Fitting a nanobody to an acetyltransferase surface

A site that mixes charged and oily side chains asks a binder to cover the hydrophobic surface without burying charges that have no partner. The site on this N-acetyltransferase domain-containing protein posed that problem, with many acidic residues and a few arginines alongside aromatic and aliphatic ones.

The target sequence was: MDIHKLTEEEANEISTWTYDEPYTLYSFSGDAEVIEELLDGTYYGCCGENGEFIGYFCFGENAQVPGGRDANLYRGEDVVDIGLGMKPELTGKGMGEIFFQAGIAFATEELNSKMFRLSVATFNKRAIRLYKNIGFQVGPLFLSRGREFMLMEYERPSV

The starting nanobody was: EVQLVESGGGLVQPGGSLTLSCAASGFTFSNFKMAWYRQAPGKKRELVAGILRGGITVYADSVKGRFTISRDNAKNSVYLQMNSLRAEDTAVYYCAARERILYFGPDYRRYWGQGTLVTVSS

Predicted starting complex, target first:
């Protein structure tokens, strides 16, 4: 998989993505301010071997959830926060682990990090299972705008 | 209970300088991207400058090199330093606050101030 700084064309496509219930929180509005955030340098696009756009990653503070920041749960300077989203048509087809592993490998090499953290809505049992299978450990629960999230952390084994 | 209060607008001569201030309350200031927008008579509201939580700044091409956005999280304030002012900078300037968008999609929160008038005229 090829991971690169998100392009304007990719940002425009992401802004049109819609997800079915209960995953609607992952949808974007298409506003110009959405495009501005997607192009702020913290978002990365991911293409498969055939050049097909698969999804995106976000690393750093834009991957943190406001409720978790309010509870001061995002501690540590050596921990990279990860956000991600797959193209809606590609979700539920067994690609999630390969896609997420590509993001971890990229962040390890390009951001020189061994410590990773994510925040996941607790209703998203599929994603939580995927993250546990990779080795993420369950952390604190917190609320953000009435929605429950779970913080999870992973320390990549030394090579 | 969310308030964004702009100040510092006024009349200034071409080539002059002004500093706009925006005092924020009613939300966790450090969790929001802050921005300045402006609207001239008969025109659409446009982005002037934005500053993200991580310190990344964005400027409209028309103001690059002349305007500087900054924020002070201890004072819950955002500033716009405007130098080398031109007649086309005449507008009502609005402070804006926006949540980050990831995981809140179309439900992200955005707030506007009431605006402060800047007039650049001889």
């Amino acid at each position: 998989m090829d991971i690169h700084k998100l392009t304007e064309e990719e940002a425009n496509e992401i802004s049109t993505w819609t997800y079915d219930e209960p995953y609607t929180l992952y949808s974007f509005s298409g506003d110009a301010e959405v495009i501005e955030e997607l192009l702020d340098g913290t978002y990365y696009g991911c293409c498969g071997e055939n050049g097909e756009f698969i999804g995106y990653f976000c690393f750093g503070e834009n991957a943190q959830v406001p409720g978790g920041r309010d509870a001061n749960l995002y501690r540590g300077e050596d921990v990279v926060d990860i956000g991600l989203g797959m193209k809606p048509e590609l979700t539920g087809k067994g690609m999630g682990e390969i896609f997420f592993q590509a993001g971890i490998a990229f962040a390890t090499e390009e951001l020189n990090s061994k410590m990773f953290r994510l925040s996941v809505a607790t209703f998203n049992k599929r994603a939580i299972r995927l993250y546990k299978n990779i080795g993420f450990q369950v952390g604190p629960l917190f609320l953000s705008r009435g929605r429950e999230f779970m913080l999870m952390e992973y320390e990549r084994p030394s090579v | 209970e969310v308030q964004l209060v702009e100040s510092g607008g006024g009349l200034v001569q071409p080539g002059g300088s002004l500093t706009l201030s925006c005092a924020a309350s009613g939300f966790t200031f450090s969790n929001f991207k802050m921005a300045w927008y402006r609207q001239a008579p008969g025109k659409k509201r446009e982005l002037v400058a934005g500053i993200l939580r991580g310190g990344i700044t964005v400027y409209a091409d028309s103001v690059k090199g002349r305007f500087t956005i900054s924020r002070d999280n201890a004072k819950n304030s955002v500033y716009l330093q405007m130098n080398s002012l031109r007649a086309e900078d005449t507008a009502v300037y609005y402070c804006a606050a926006r949540e980050r968008i990831l995981y809140f999609g179309p439900d992200y929160r955005r707030y506007w101030g009431q605006g402060t008038l800047v007039t650049v005229s001889s």

All structures and binding effects here were predicted by computation, and none was measured. Each candidate was compared with the parent, the best design up to that point. Residues are numbered sequentially along each chain, and all mutations were in the nanobody, whose binding loops are CDR1, CDR2 and CDR3.

The first candidate, T28R in CDR1, left predicted binding essentially unchanged. Thr28 had only grazed the target's Asp70. An arginine could in principle pair with that acid, but it could not be placed reliably, and the mutation was not kept.

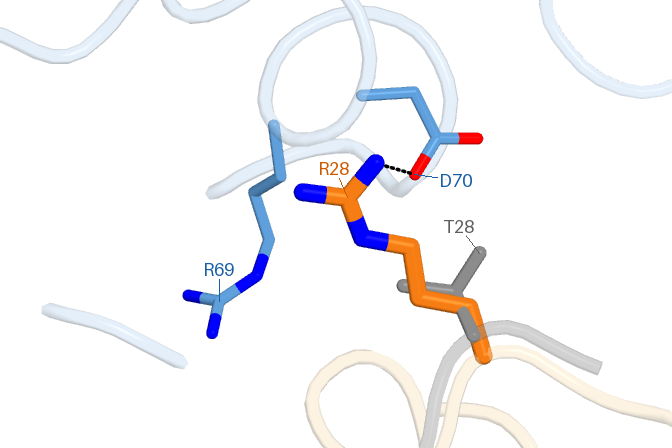
T28R near target Arg69 and Asp70, with the old side chain in gray, the new one in orange and target residues in blue. Each close-up shows one of several predicted models, with close polar atoms joined by dashes; the text goes by what most predictions agree on, which may be fewer bonds.

N31D in CDR1 with R98S in CDR3 was predicted to weaken binding. Asn31 had hydrogen-bonded to target Arg69 and Asp70, while Arg98 lay against target Glu33 and formed a salt bridge with Glu37. The candidate's pose was uncertain, but either adding an acid beside Asp70 or removing the salt bridge could have been costly.

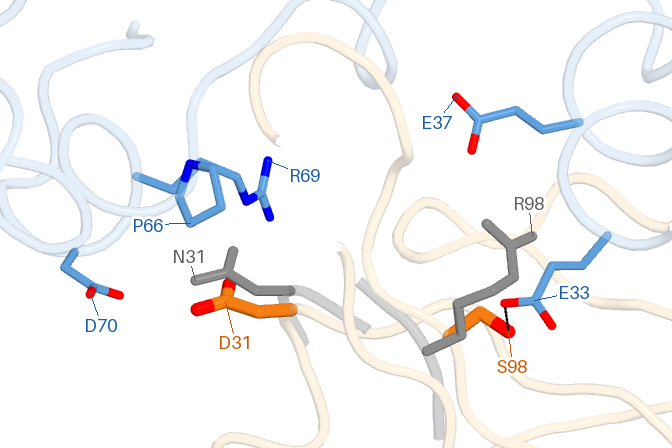
N31D and R98S with target Glu33, Glu37, Arg69 and Asp70.

The CDR3 pair R98K and R110Y scored below the parent. Both arginines had faced target acids, with Arg110 bridging to Asp31 and Glu33. Lysine keeps the charge but has a different reach, and tyrosine drops the charge entirely. Poorer charge pairing was a plausible cause, though no dependable structure confirmed it.

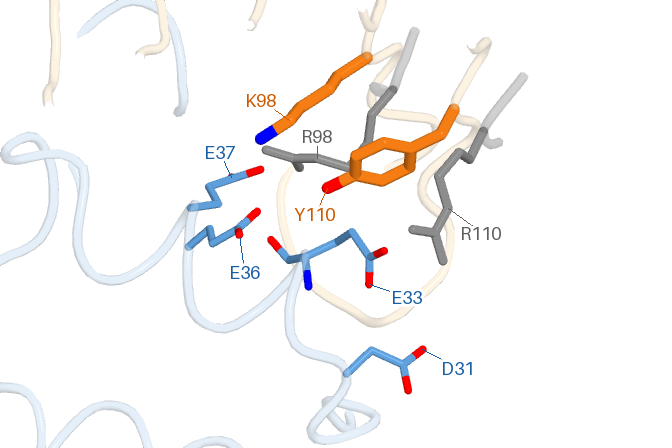
R98K and R110Y with target Asp31, Glu33, Glu36 and Glu37.

Combining N31D with L102T in CDR3 gave a predicted loss. Leu102 had rested against target Tyr56 and Ala63, a surface that the shorter, more polar threonine would probably cover less well. The new contacts were unclear, and the effect could not be separated from that of N31D.

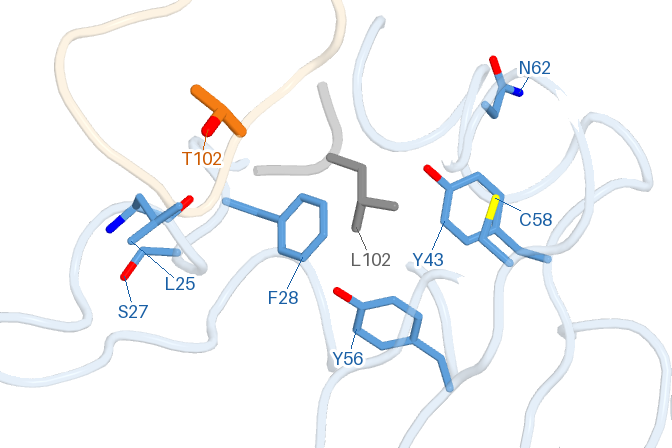
L102T laid onto the parent's pose, with target residues including Phe28, Tyr56 and Cys58.

With P106F alone in CDR3, predicted binding was reduced. Pro106 had touched target Ser27. Proline is compact and restricts the backbone, so phenylalanine may have crowded the spot or loosened the loop, although its position could not be established.

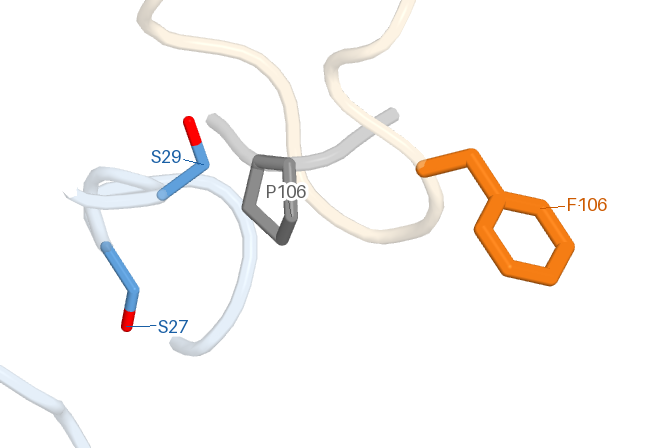
P106F laid onto the parent's pose, beside target Ser27 and Ser29.

The adjacent mutations G105Q and P106R scored below the parent, which was still the starting design. The backbone of Gly105 had hydrogen-bonded to that of target Leu25. Replacing a glycine and a proline together could have reshaped this stretch of CDR3, but the modelled complex was too uncertain to tell.

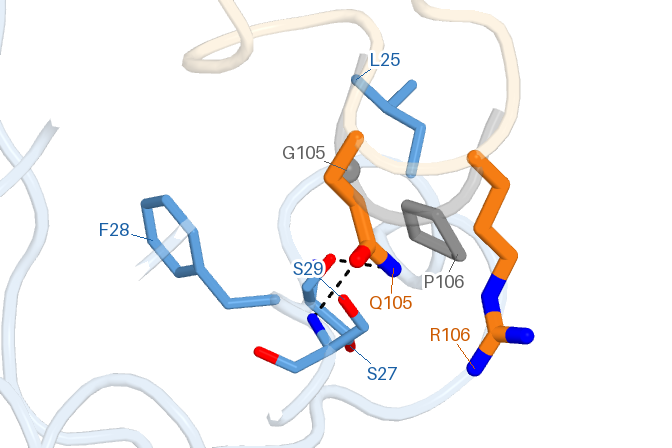
G105Q and P106R with target Leu25, Ser27, Phe28 and Ser29.

V58N in CDR2 with F104N in CDR3 produced a large predicted gain and became the parent. Position 58 had no consistent target contact before or after. Phe104 had leaned on target Pro66 and Arg145, whereas Asn104 only brushed those residues and Leu25. Elsewhere, the nanobody's framework Tyr37 gained contact with target Glu36, and Asn31 lost its hydrogen bond to target Arg69. These modest changes did not explain so large a gain, and neither mutation was tested alone.

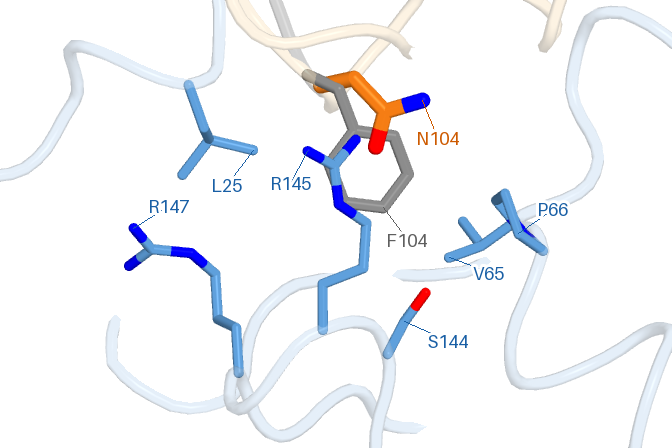
F104N with target residues including Leu25, Pro66 and Arg145.

R53G in CDR2 with G105Y in CDR3 was predicted to strengthen binding, and both were carried forward. Arg53 had contacted target Glu61 and hydrogen-bonded to Gln64, but it also held a positive charge against target Arg69. Glycine removed that charge and kept the backbone hydrogen bond to Glu61. Tyr105 exchanged the backbone bond to target Leu25 for packing against Ser27, Phe28 and Ser29. Asn31 regained its bond to Arg69, while some CDR3 hydrogen bonds disappeared. Less repulsion, broader packing or both may have helped.

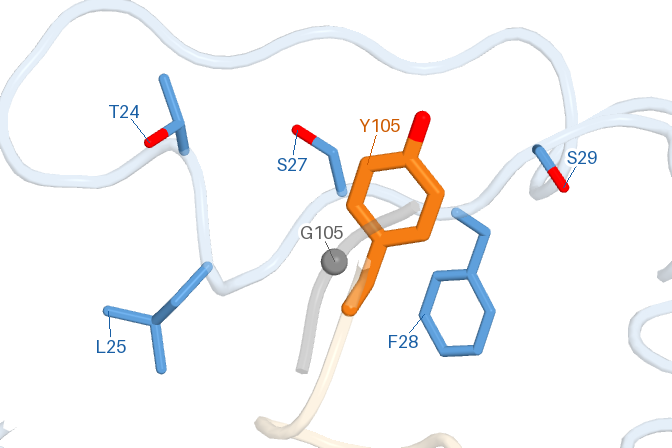
G105Y with target Leu25, Ser27, Phe28 and Ser29.

R109W in CDR3 scored far below this parent. Arg109 had sat against target Arg145, so removing a like charge might have seemed helpful. The tryptophan candidate yielded no trustworthy pose, and its large, rigid ring may have been hard to accommodate.

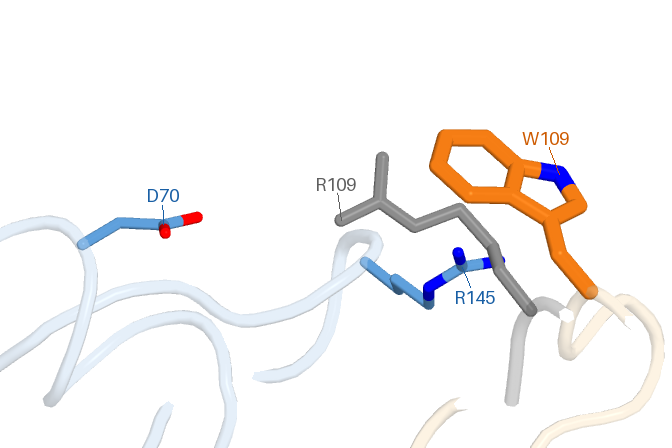
R109W with target Asp70 and Arg145.

D107I with Y108H, also in CDR3, brought a large predicted loss. Asp107 had contacted target Arg145 and formed a salt bridge with Arg147, whereas isoleucine offered only a backbone hydrogen bond to Arg145. His108 preserved the tyrosine's contacts with target Glu33. The nanobody's Leu102 and Tyr103 also lost some contacts. Taking an acid away from a basic patch was a likely contributor, though the pair did not isolate it.

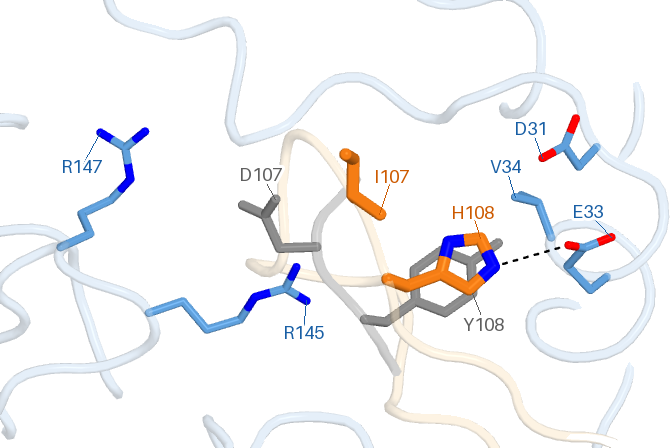
D107I and Y108H with target Asp31, Glu33, Arg145 and Arg147.

After R100P in CDR3, predicted binding was improved, and this candidate became the parent. Arg100 had made a salt bridge with target Glu61 and touched Asn62, but it also lay against the positive Arg69. Proline kept only the Asn62 contact, while Tyr105 gained a hydrogen bond to target Asp31. Relief of repulsion or a stiffer loop may have outweighed the lost salt bridge.

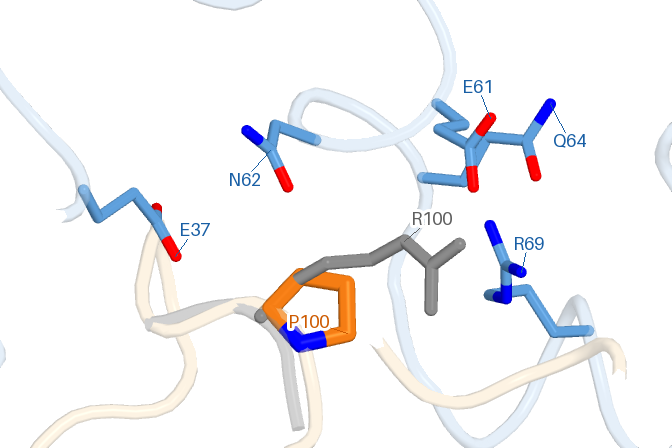
R100P with target Glu61, Asn62, Gln64 and Arg69.

R109L scored about level with the parent and was not kept. In this parent, Arg109 paired with target Asp70 while remaining near Arg145. Leucine merely skimmed Arg145, so losing an attraction and a repulsion together may have cancelled out. Although the parents differed, this suggested that tryptophan's problem had been its size or shape more than the missing charge.

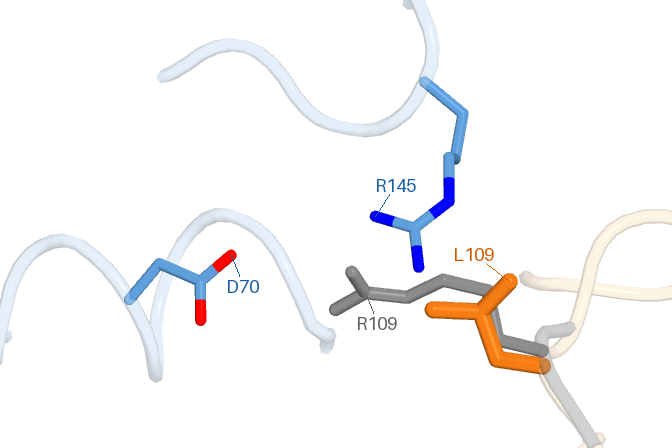
R109L with target Asp70 and Arg145.

G53R with Y108P was predicted to weaken binding. The restored Arg53 hydrogen-bonded to target Gln64 but again approached Arg69. Pro108 lost the tyrosine's hydrogen bond to target Glu33, and the Arg98 salt bridge moved from target Glu37 to Glu36. Renewed repulsion or a disturbed CDR3 could each account for the result.

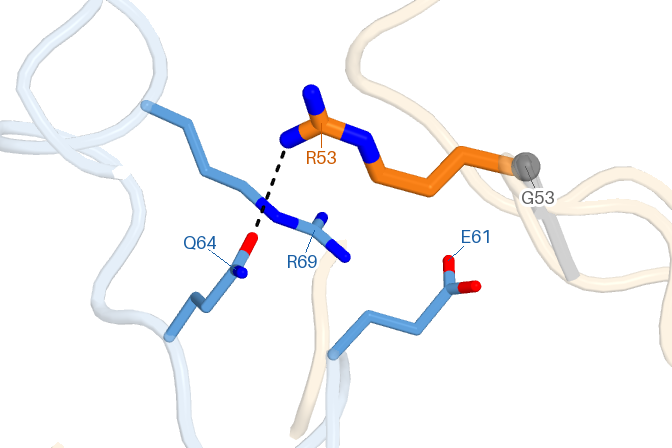
G53R with target Glu61, Gln64 and Arg69.

For P100S with Y105R, predicted binding was reduced. Ser100 kept the contact with target Asn62 and added a hydrogen bond to its backbone, but lacked proline's rigidity. Tyr105 had covered target Phe28, Ser29 and Val34 and hydrogen-bonded to Ser29 and Asp31. Arginine retained only Phe28 among these and engaged target Tyr26, perhaps a poorer match for a patch that offered both packing and polar partners.

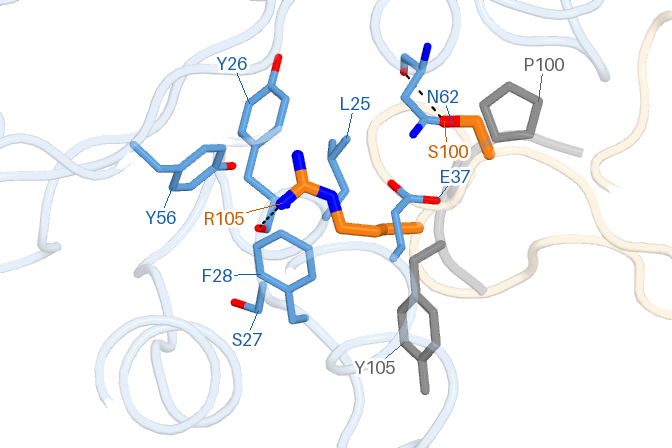
P100S and Y105R with target residues including Tyr26, Phe28 and Asn62.

S30Y in CDR1 made no appreciable difference to predicted binding, and serine stayed. Both residues hydrogen-bonded to target Arg69 through their backbone, which probably explains why the side chain mattered little.

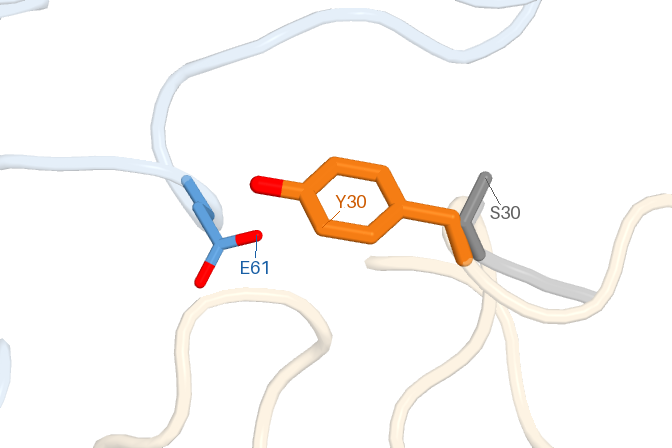
S30Y with target Glu61.

I101H in CDR3 was predicted to weaken binding greatly. Ile101 had nestled among target Phe28, Glu33, Val34 and Glu37, with a backbone hydrogen bond to Glu37. With histidine, the nanobody shifted on the target, and the new ring touched target Pro66 instead. The CDR1 backbone bonds to Arg69 were also lost. A flat, polar ring apparently could not replace the branched hydrocarbon as an anchor.

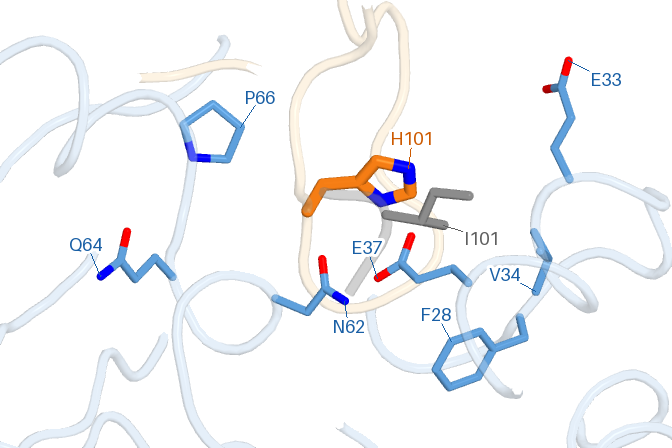
I101H with target Phe28, Glu33, Val34, Glu37 and Pro66.

The best design overall carried R53G, V58N, R100P, F104N and G105Y. It scored far above the start, and its interface was predicted with confidence.

Its sequence was: EVQLVESGGGLVQPGGSLTLSCAASGFTFSNFKMAWYRQAPGKKRELVAGILGGGITNYADSVKGRFTISRDNAKNSVYLQMNSLRAEDTAVYYCAAREPILYNYPDYRRYWGQGTLVTVSS

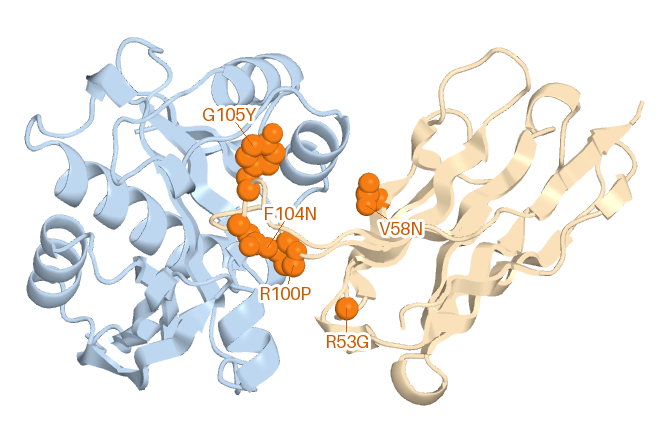
The final complex, with the target in pale blue, the nanobody in pale orange and side chains that differ from the start as orange spheres.

Against this target, the predictions favored a hydrophobic stretch in CDR3. Ile101 lay against target Phe28 and Val34, Leu102 against Phe28, Tyr56 and Cys58, and Tyr103 against Tyr26, Val65 and Phe149. Of these, only the isoleucine was tested alone. Proline was preferred to arginine at position 100. A small, polar Asn104 and an aromatic, hydrogen-bonding Tyr105 were favored in combination with Asn58 and Gly53, respectively.

Around that core, the favored design matched charges, with Arg98 and Arg110 facing target Glu37 and Glu33, Lys33 facing target Asp40, and Glu99 and Asp107 beside target Arg145. Near target Arg69, it used neutral residues at positions 31, 53 and 100. Positions 28 and 30 tolerated the larger residues tried, and 109 tolerated leucine. The predictions argued most directly against histidine at 101, phenylalanine at 106 and tryptophan at 109, and more tentatively against placing arginines near target Arg69 or giving up the charged side chains at 98, 107 and 110.